How can a small protein grip a site where greasy side chains are scattered among charges, hydroxyls and exposed backbone? That is the problem posed by this loop-rich surface of the putative tRNA (cytidine(34)-2'-O)-methyltransferase from Listeria innocua serovar 6a. A binder must cover nonpolar patches while finding partners for the polar groups it shields from water.

Target sequence: MPNHIVLYQPEIPANTGNISRTCAGTDTYLHLIRPLGFSTDDKMLKRAGLDYWDNVKLSYYDSLDEFFEKNAGGEFYYITKFGRHVYSDVDYSDPNKNYFFVFGKETTGLPDELLQANEENCLRIPMTDHIRSLNLSNTAAVLAYEALRQQSFGALLQEPNYDRKIFKD

Starting minibinder, 67 residues: LGPMTPRLKAFKERHPDFVERMEAAAEAKDYDAIAAIMAQMNEELADDPEFQAVQEDLIDYLGLDGY

Structure prediction before any mutation:
């Protein structure tokens, strides 16, 4: 399973909830680096809309150092509006690699020193200058599906098979 | 400080202490205080649908450069 979403100290429960649903629907690993700005007990998870939490392959870490140590050999990309490389210019098509899309705090992003040390892997999603940033959960979905597009959607179901039929055979 | 949306303005009228504490922390660039106040609001205002709607508005208003 080549795709991994990493949230560094996320602060808004609804964003993490929406991202967990994306991960469940795409068989994407979710990595959470503590501290979180919210509790993950049952009541908080339900309020954040985390109905899909049990279907997510989830790992917790107490630091960036622990995360990098446990995932050594991964391909790490840092998603930031300050990046000077467009996210879709990277090749995500090798099924034997692990692609980690690392996102920062909703308030202050990733540590400056981490970004400065990894400038060639800091990726921007192009946007207009009308807003300060895109919503975190939307950006996670954009990265996940660009990687999946290059991977021909892996084992995801590409044809509908539902009781309700819109189109006749 | 950026512009305040109508719903953020209404939220500040109901919770002036939280918003004023966030304003002061942002002015001082005290990011540990910002994180602590956000965590407290998440706990105390978990059932407040107006808070859930304004979280991104608040970050934008304070001029914070997220992820």

All structures and effects on binding here come from computation, not measurement. Each mutant is made from the baseline, the best design so far, and its changes are kept only if it becomes the new baseline.

## Mutant 1

Q: Binder Y31 rests on target T108, binder Q52 grazes target R47, and binder L62 has no lasting contact. What do Y31D, Q52A and L62V do?

A: The predicted effect is positive, and this becomes the baseline. Binder D31 still meets target T108, while binder A52 settles against target M44. Target I12 gains contact with binder E56 and I59, and target T107 with binder M38. Closer packing may outweigh a lost salt bridge to target R47, though no single change can take the credit.

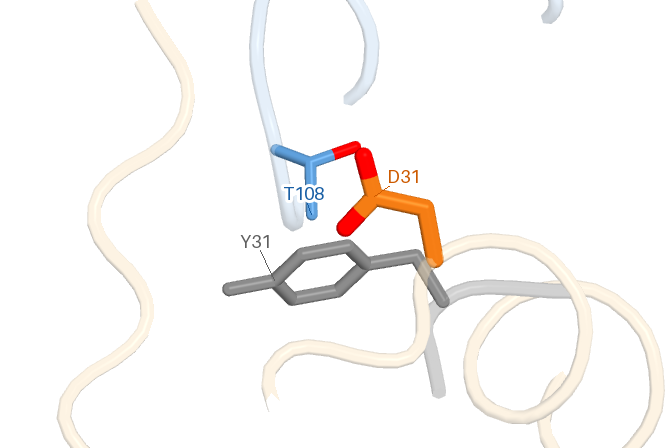
Y31D beside target T108, with the old side chain gray, the new one orange and target residues blue. Dashes in these pictures mark polar contacts in a single prediction; the description keeps to bonds found in a majority of the models.

## Mutant 2

Q: Neither F18 nor F51 of the binder steadily touches the target. What follows from F18L and F51L?

A: A large predicted gain, and both changes enter the baseline. The leucines also stay off the interface, but binder M38 now reaches target E11 and I12, while a few other contacts lapse. Smaller hydrophobic side chains may let the binder's helices settle differently, an indirect effect that the contacts cannot establish.

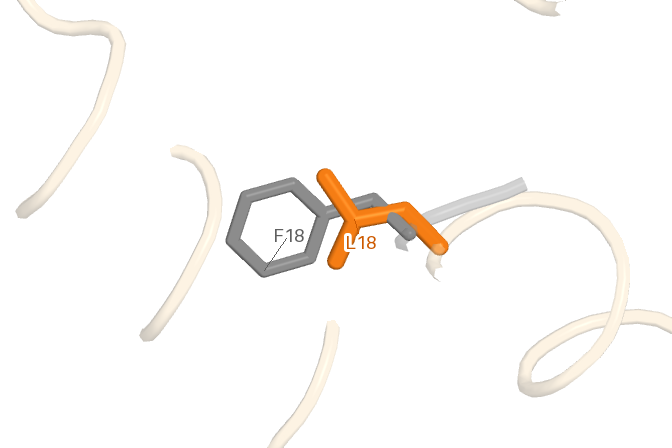
F18L, with no target residue near enough to draw.

## Mutant 3

Q: K29R keeps a charge and E43R reverses one, at binder positions without stable target contact. What happens?

A: Predicted binding is about the same. Neither arginine finds a partner on the target, which probably explains the indifference.

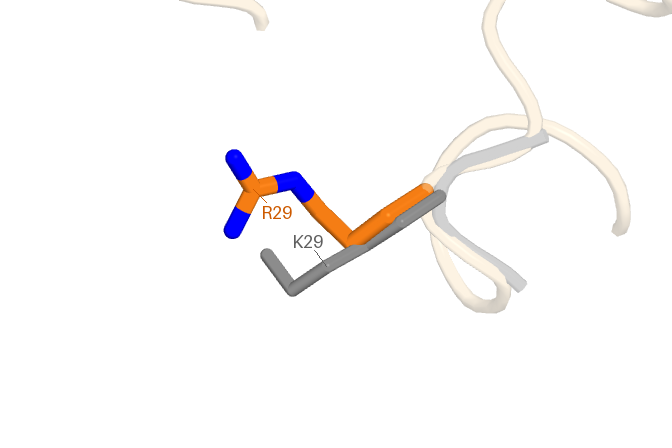
K29R, with no target residue close by.

## Mutant 4

Q: Binder I59 lies against target E106 and T107. Binder L64 also touches target T107, and its backbone hydrogen-bonds to target R132. How do I59K and L64S fare?

A: This mutant is expected to be a much weaker binder. The lysine adds hydrogen bonds to target S133 and L134, and the serine to target K81 and E106. These apparently cannot repay the cost of removing hydrophobic side chains and drawing polar groups out of water.

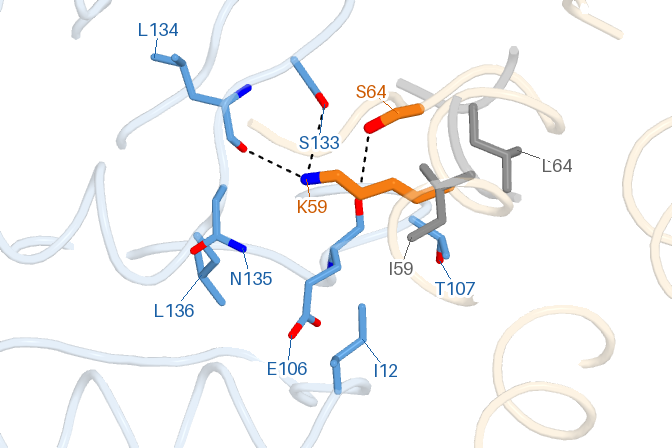
I59K and L64S among target I12, E106, T107 and S133 through L136.

## Mutant 5

Q: Binder E20 lacks a steady target partner, while the backbone of binder A46 hydrogen-bonds to target R47. What comes of E20R and A46G?

A: The predicted effect is roughly neutral. The arginine stays unengaged, and the glycine only brushes target R47. Binder Y67 trades hydrogen bonds for packing against target I79 and T80, so small gains and losses may cancel.

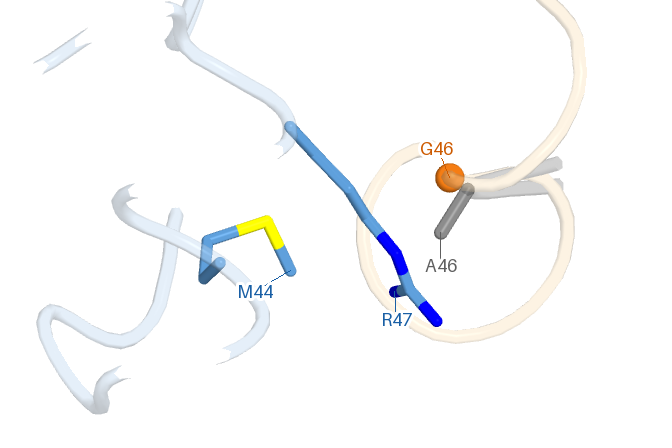
A46G near target M44 and R47.

## Mutant 6

Q: Binder L1 is off the interface, and binder A52 skims target I12 and A14. What about L1F with A52S?

A: Predicted binding hardly moves. The phenylalanine finds no target partner, and the serine only lightly touches target I12, A14 and M44. Serine is probably small enough to stand in for alanine.

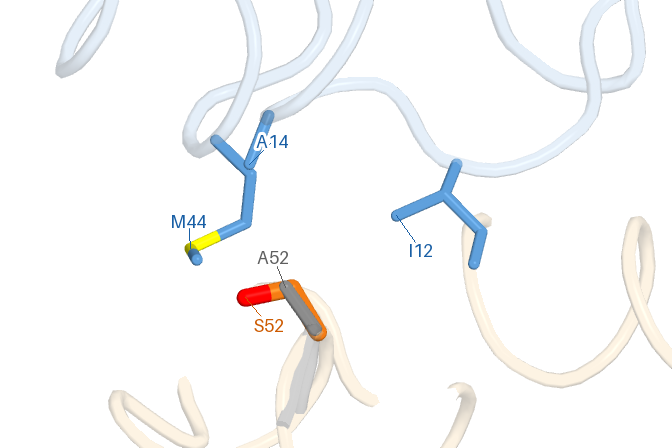
A52S beside target I12, A14 and M44.

## Mutant 7

Q: K12Y, K29R and Q40S replace binder residues with no persistent target contact. What is their effect?

A: There is a slight predicted loss. None of the new residues engages the target, but binder D65 leaves target F82 and binder Y67 loses its hydrogen bond to target L134. New salt bridges also form, so the contacts offer no clear explanation.

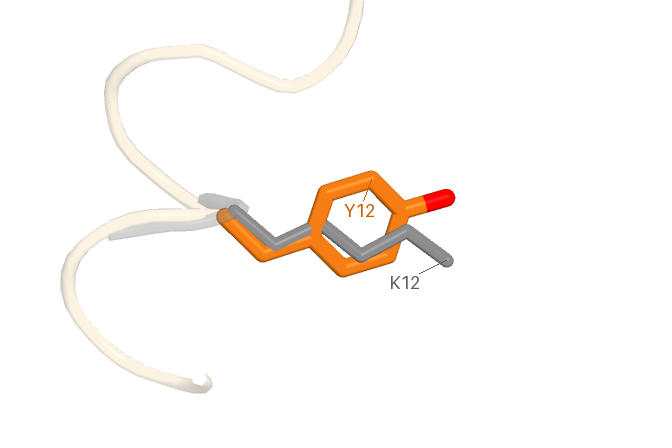
K12Y, too far from the target for any of its residues to appear.

## Mutant 8

Q: L1M alters the binder's unengaged first residue, and A52Q restores glutamine where alanine skims target I12 and A14. How does the pair do?

A: It is predicted to diminish binding slightly. The glutamine packs against target I12 and hydrogen-bonds to target N15, while binder E56 loses both of those contacts. The longer side chain seems to displace its neighbor's interactions rather than add to them.

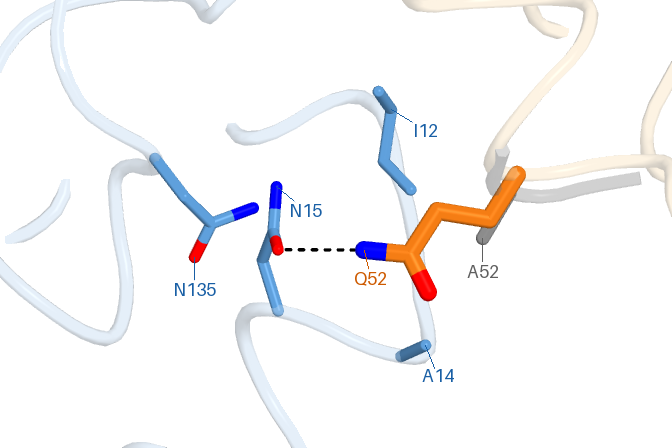
A52Q with target I12, A14, N15 and N135.

## Mutant 9

Q: Binder A46 bonds through its backbone to target R47, and binder Q55 leans on target I12. What do A46G and Q55L bring?

A: The predicted effect is negative. The leucine still touches target I12, but binder D65 loses its salt bridges to target K81 and R132. Since A46G is tolerated in mutant 5, suspicion falls on Q55L: a greasier side chain need not fit better, even beside an isoleucine.

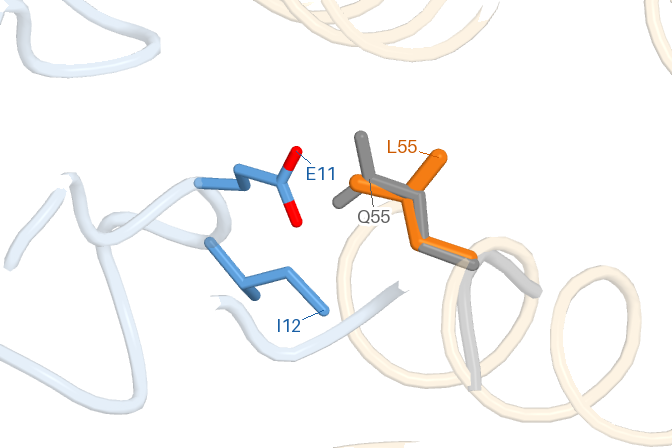
Q55L next to target E11 and I12.

## Mutant 10

Q: Binder I59 sits against target E106 and T107, and binder D60 against target R132. What happens with I59Y and D60W?

A: The predicted loss is large. The complex cannot be modelled reliably, so its new contacts are unknown. Adjacent aromatic rings may simply be too bulky here.

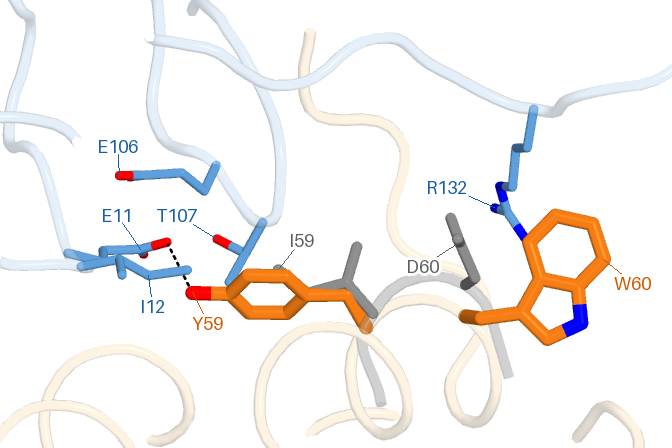
I59Y and D60W with target E11, I12, E106, T107 and R132.

## Mutant 11

Q: A52E adds charge near target I12 and A14, I59V shortens the side chain on target E106 and T107, and D60E lengthens the one on target R132. What results?

A: A much weaker binder is expected. Binder E60 forms a salt bridge with target R132, but the valine no longer reaches target E106. Binder E52 meets target A14, while binder E56 lets go of target I12 and N15. Either disruption could outweigh the new ion pair.

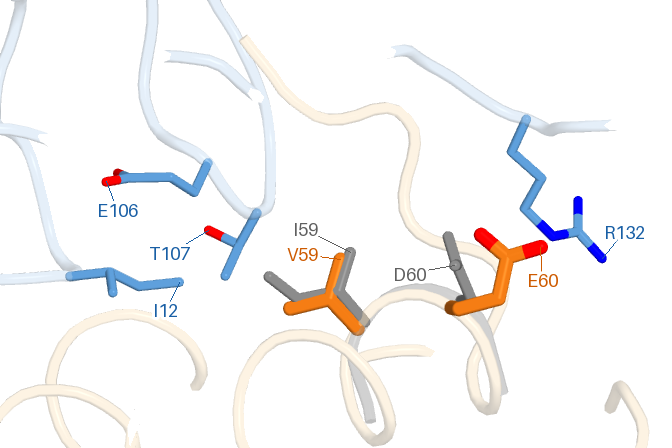
I59V and D60E facing target I12, E106, T107 and R132.

## Mutant 12

Q: D31Y returns tyrosine to the position on target T108, and A46G replaces the alanine bonded to target R47. How does this compare?

A: It is predicted to bind about as well as the baseline. Tyrosine touches target T108 as aspartate does, and glycine grazes target R47. This suggests that Y31D contributes little to mutant 1.

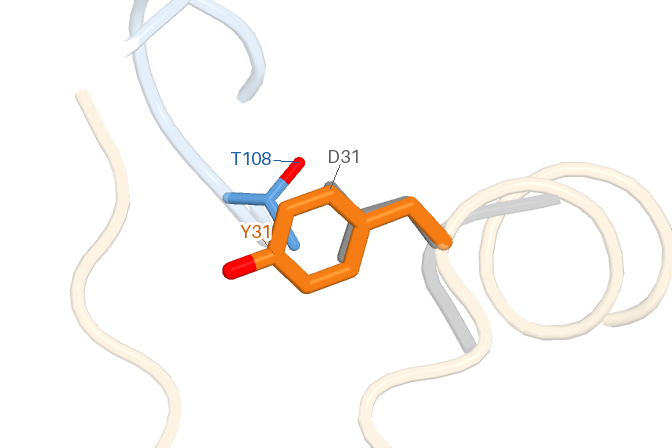
D31Y against target T108.

## Mutant 13

Q: Binder E43 has no regular target contact, and binder A46 has its backbone bond to target R47. What if E43R and A46G are combined?

A: The pair is predicted to boost binding slightly and joins the baseline. The arginine remains unengaged, the glycine brushes target M44, and binder D47 forms a salt bridge with target K43. A more flexible loop may help, but that bridge also appears in neutral and losing mutants, so it is an incomplete explanation.

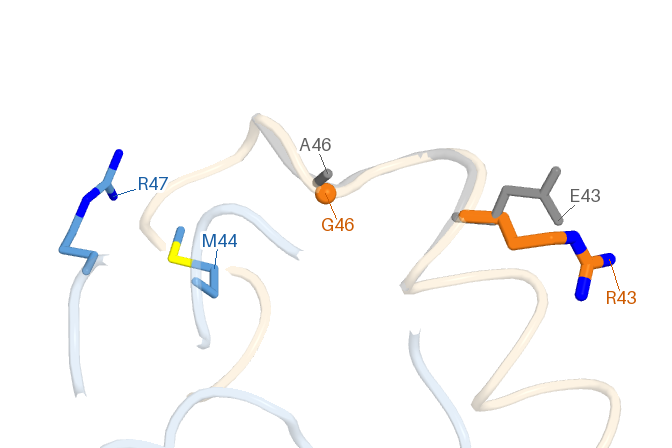
A46G and E43R with target M44 and R47.

## Mutant 14

Q: Binder I59 and L64 share target T107, with the isoleucine also on target E106, while binder D60 just reaches target R132. What do I59H, D60Q and L64S do?

A: The predicted effect is strongly negative. Hydrogen bonds appear to target K81, E106, T107, R132 and S133, yet binder E56 slips off target I12. As in mutant 4, polar bonds seem a poor substitute for hydrophobic cover around target T107.

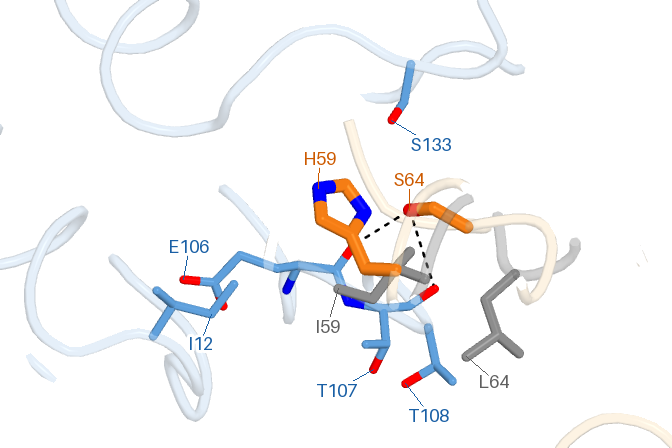
L64S and I59H around target I12, E106, T107, T108 and S133.

## Mutant 15

Q: Binder I59 contacts target E106 and T107, and binder G66 makes a backbone-to-backbone hydrogen bond with that threonine. How do I59L and G66I fare?

A: They bring a large predicted loss. The leucine keeps the same partners, while binder I66 presses against target K81, F82, T108 and G109 and loses the backbone bond. Glycine probably allows a close approach that a branched side chain prevents, although I59L may share the blame.

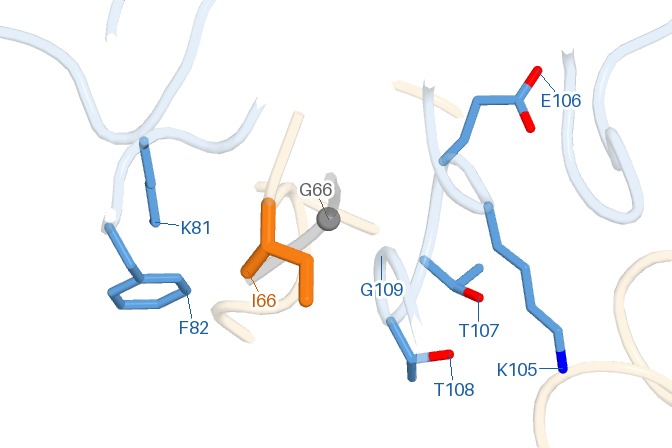
G66I among target K81, F82 and K105 through G109.

## Mutant 16

Q: Binder D48 grazes target M44. Binder Y67 nestles among target G104, L134, N135, L136 and T139, hydrogen-bonding to the target backbone at K105 and L134. What follows from D48I and Y67I?

A: Predicted binding is essentially unchanged. Binder I48 stays peripheral, and binder I67 packs against target F103, L136 and T139 without the tyrosine's hydrogen bonds. Nonpolar contact, plus backbone bonds regained by binder L64 and D65, may compensate.

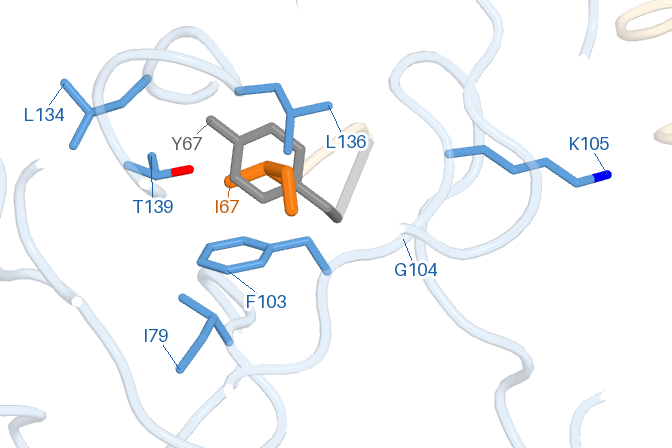
Y67I with target I79, F103, G104, K105, L134, L136 and T139.

## Mutant 17

Q: Binder A52 lightly touches target I12 and A14, and binder A53 has no steady partner. What comes of A52Q and A53E?

A: This is expected to be a weaker binder. The new glutamate finds no contact, while the glutamine again takes over the hydrogen bond to target N15 from binder E56. The echo of mutant 8 suggests that binder position 52 is best kept small.

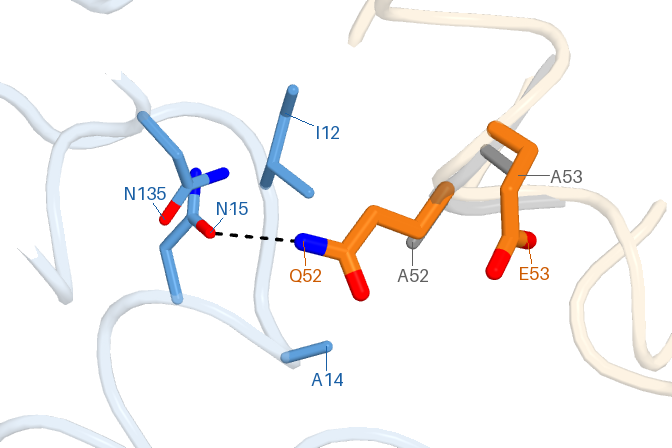
A52Q and A53E near target I12, A14, N15 and N135.

## Mutant 18

Q: Binder M38 spans target E11, I12 and T107. Binder E56 touches target I12 and hydrogen-bonds to target N15 and N135, and binder L64 covers target T107. What about M38H, E56L and L64W?

A: They are predicted to diminish binding sharply. The histidine retains only target T107, the leucine cannot bond to the target's asparagines, and the tryptophan shifts onto target T108. Any of these disruptions could be responsible.

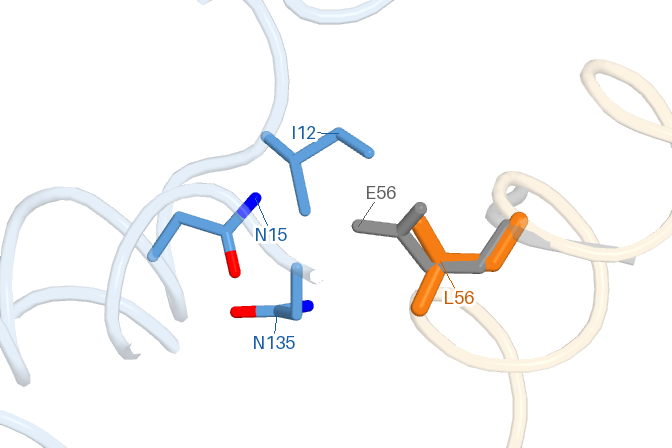
E56L beside target I12, N15 and N135.

## Mutant 19

Q: Binder D65 touches target F82 and forms salt bridges with target K81 and R132, while binder Y67 occupies the pocket around target L134 and L136. What do D65L and Y67H do?

A: The predicted effect is about neutral. The leucine lies against target K81 and R132, and the histidine hydrogen-bonds to the target backbone at K81, L134 and L136. These contacts may offset the lost salt bridges, which are often worth little when exposed to water.

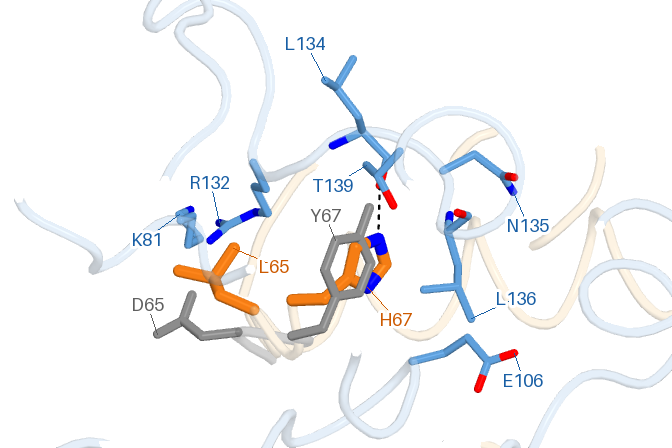
Y67H and D65L with target K81, E106, R132, L134, N135, L136 and T139.

## What the target asks for

The best design is mutant 13, which carries F18L, Y31D, E43R, A46G, F51L, Q52A and L62V and is expected to be a far stronger binder than the starting design.

Its sequence: LGPMTPRLKAFKERHPDLVERMEAAAEAKDDDAIAAIMAQMNRELGDDPELAAVQEDLIDYVGLDGY

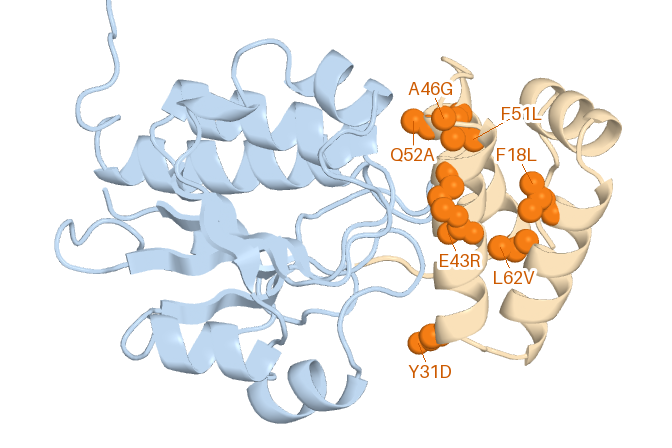
The final complex, with the target pale blue, the binder pale orange and side chains that differ from the start as orange spheres.

The predictions favor medium-sized hydrophobic side chains around target T107, supplied by binder I34, M38, I59 and L64, with the methionine also reaching target I12. Every mutant that replaces binder I59 or L64 shows a large predicted loss, even with added hydrogen bonds, although none isolates either position.

Around this patch, the favored binder keeps polar N42 bonded to the target backbone at E11 and G37, Q55 against target I12, and E56 bonded to target N15 and N135. It also has a small residue at position 52 and glycine at 66. Away from the interface, leucines at binder positions 18 and 51 together give the largest predicted gain.

Binder positions 31, 65 and 67 appear more forgiving despite their contacts. What the predictions discourage is polar or bulky replacements around target T107, a branched side chain at binder position 66, and long side chains at binder position 52 that draw the neighboring E56 away from target N15.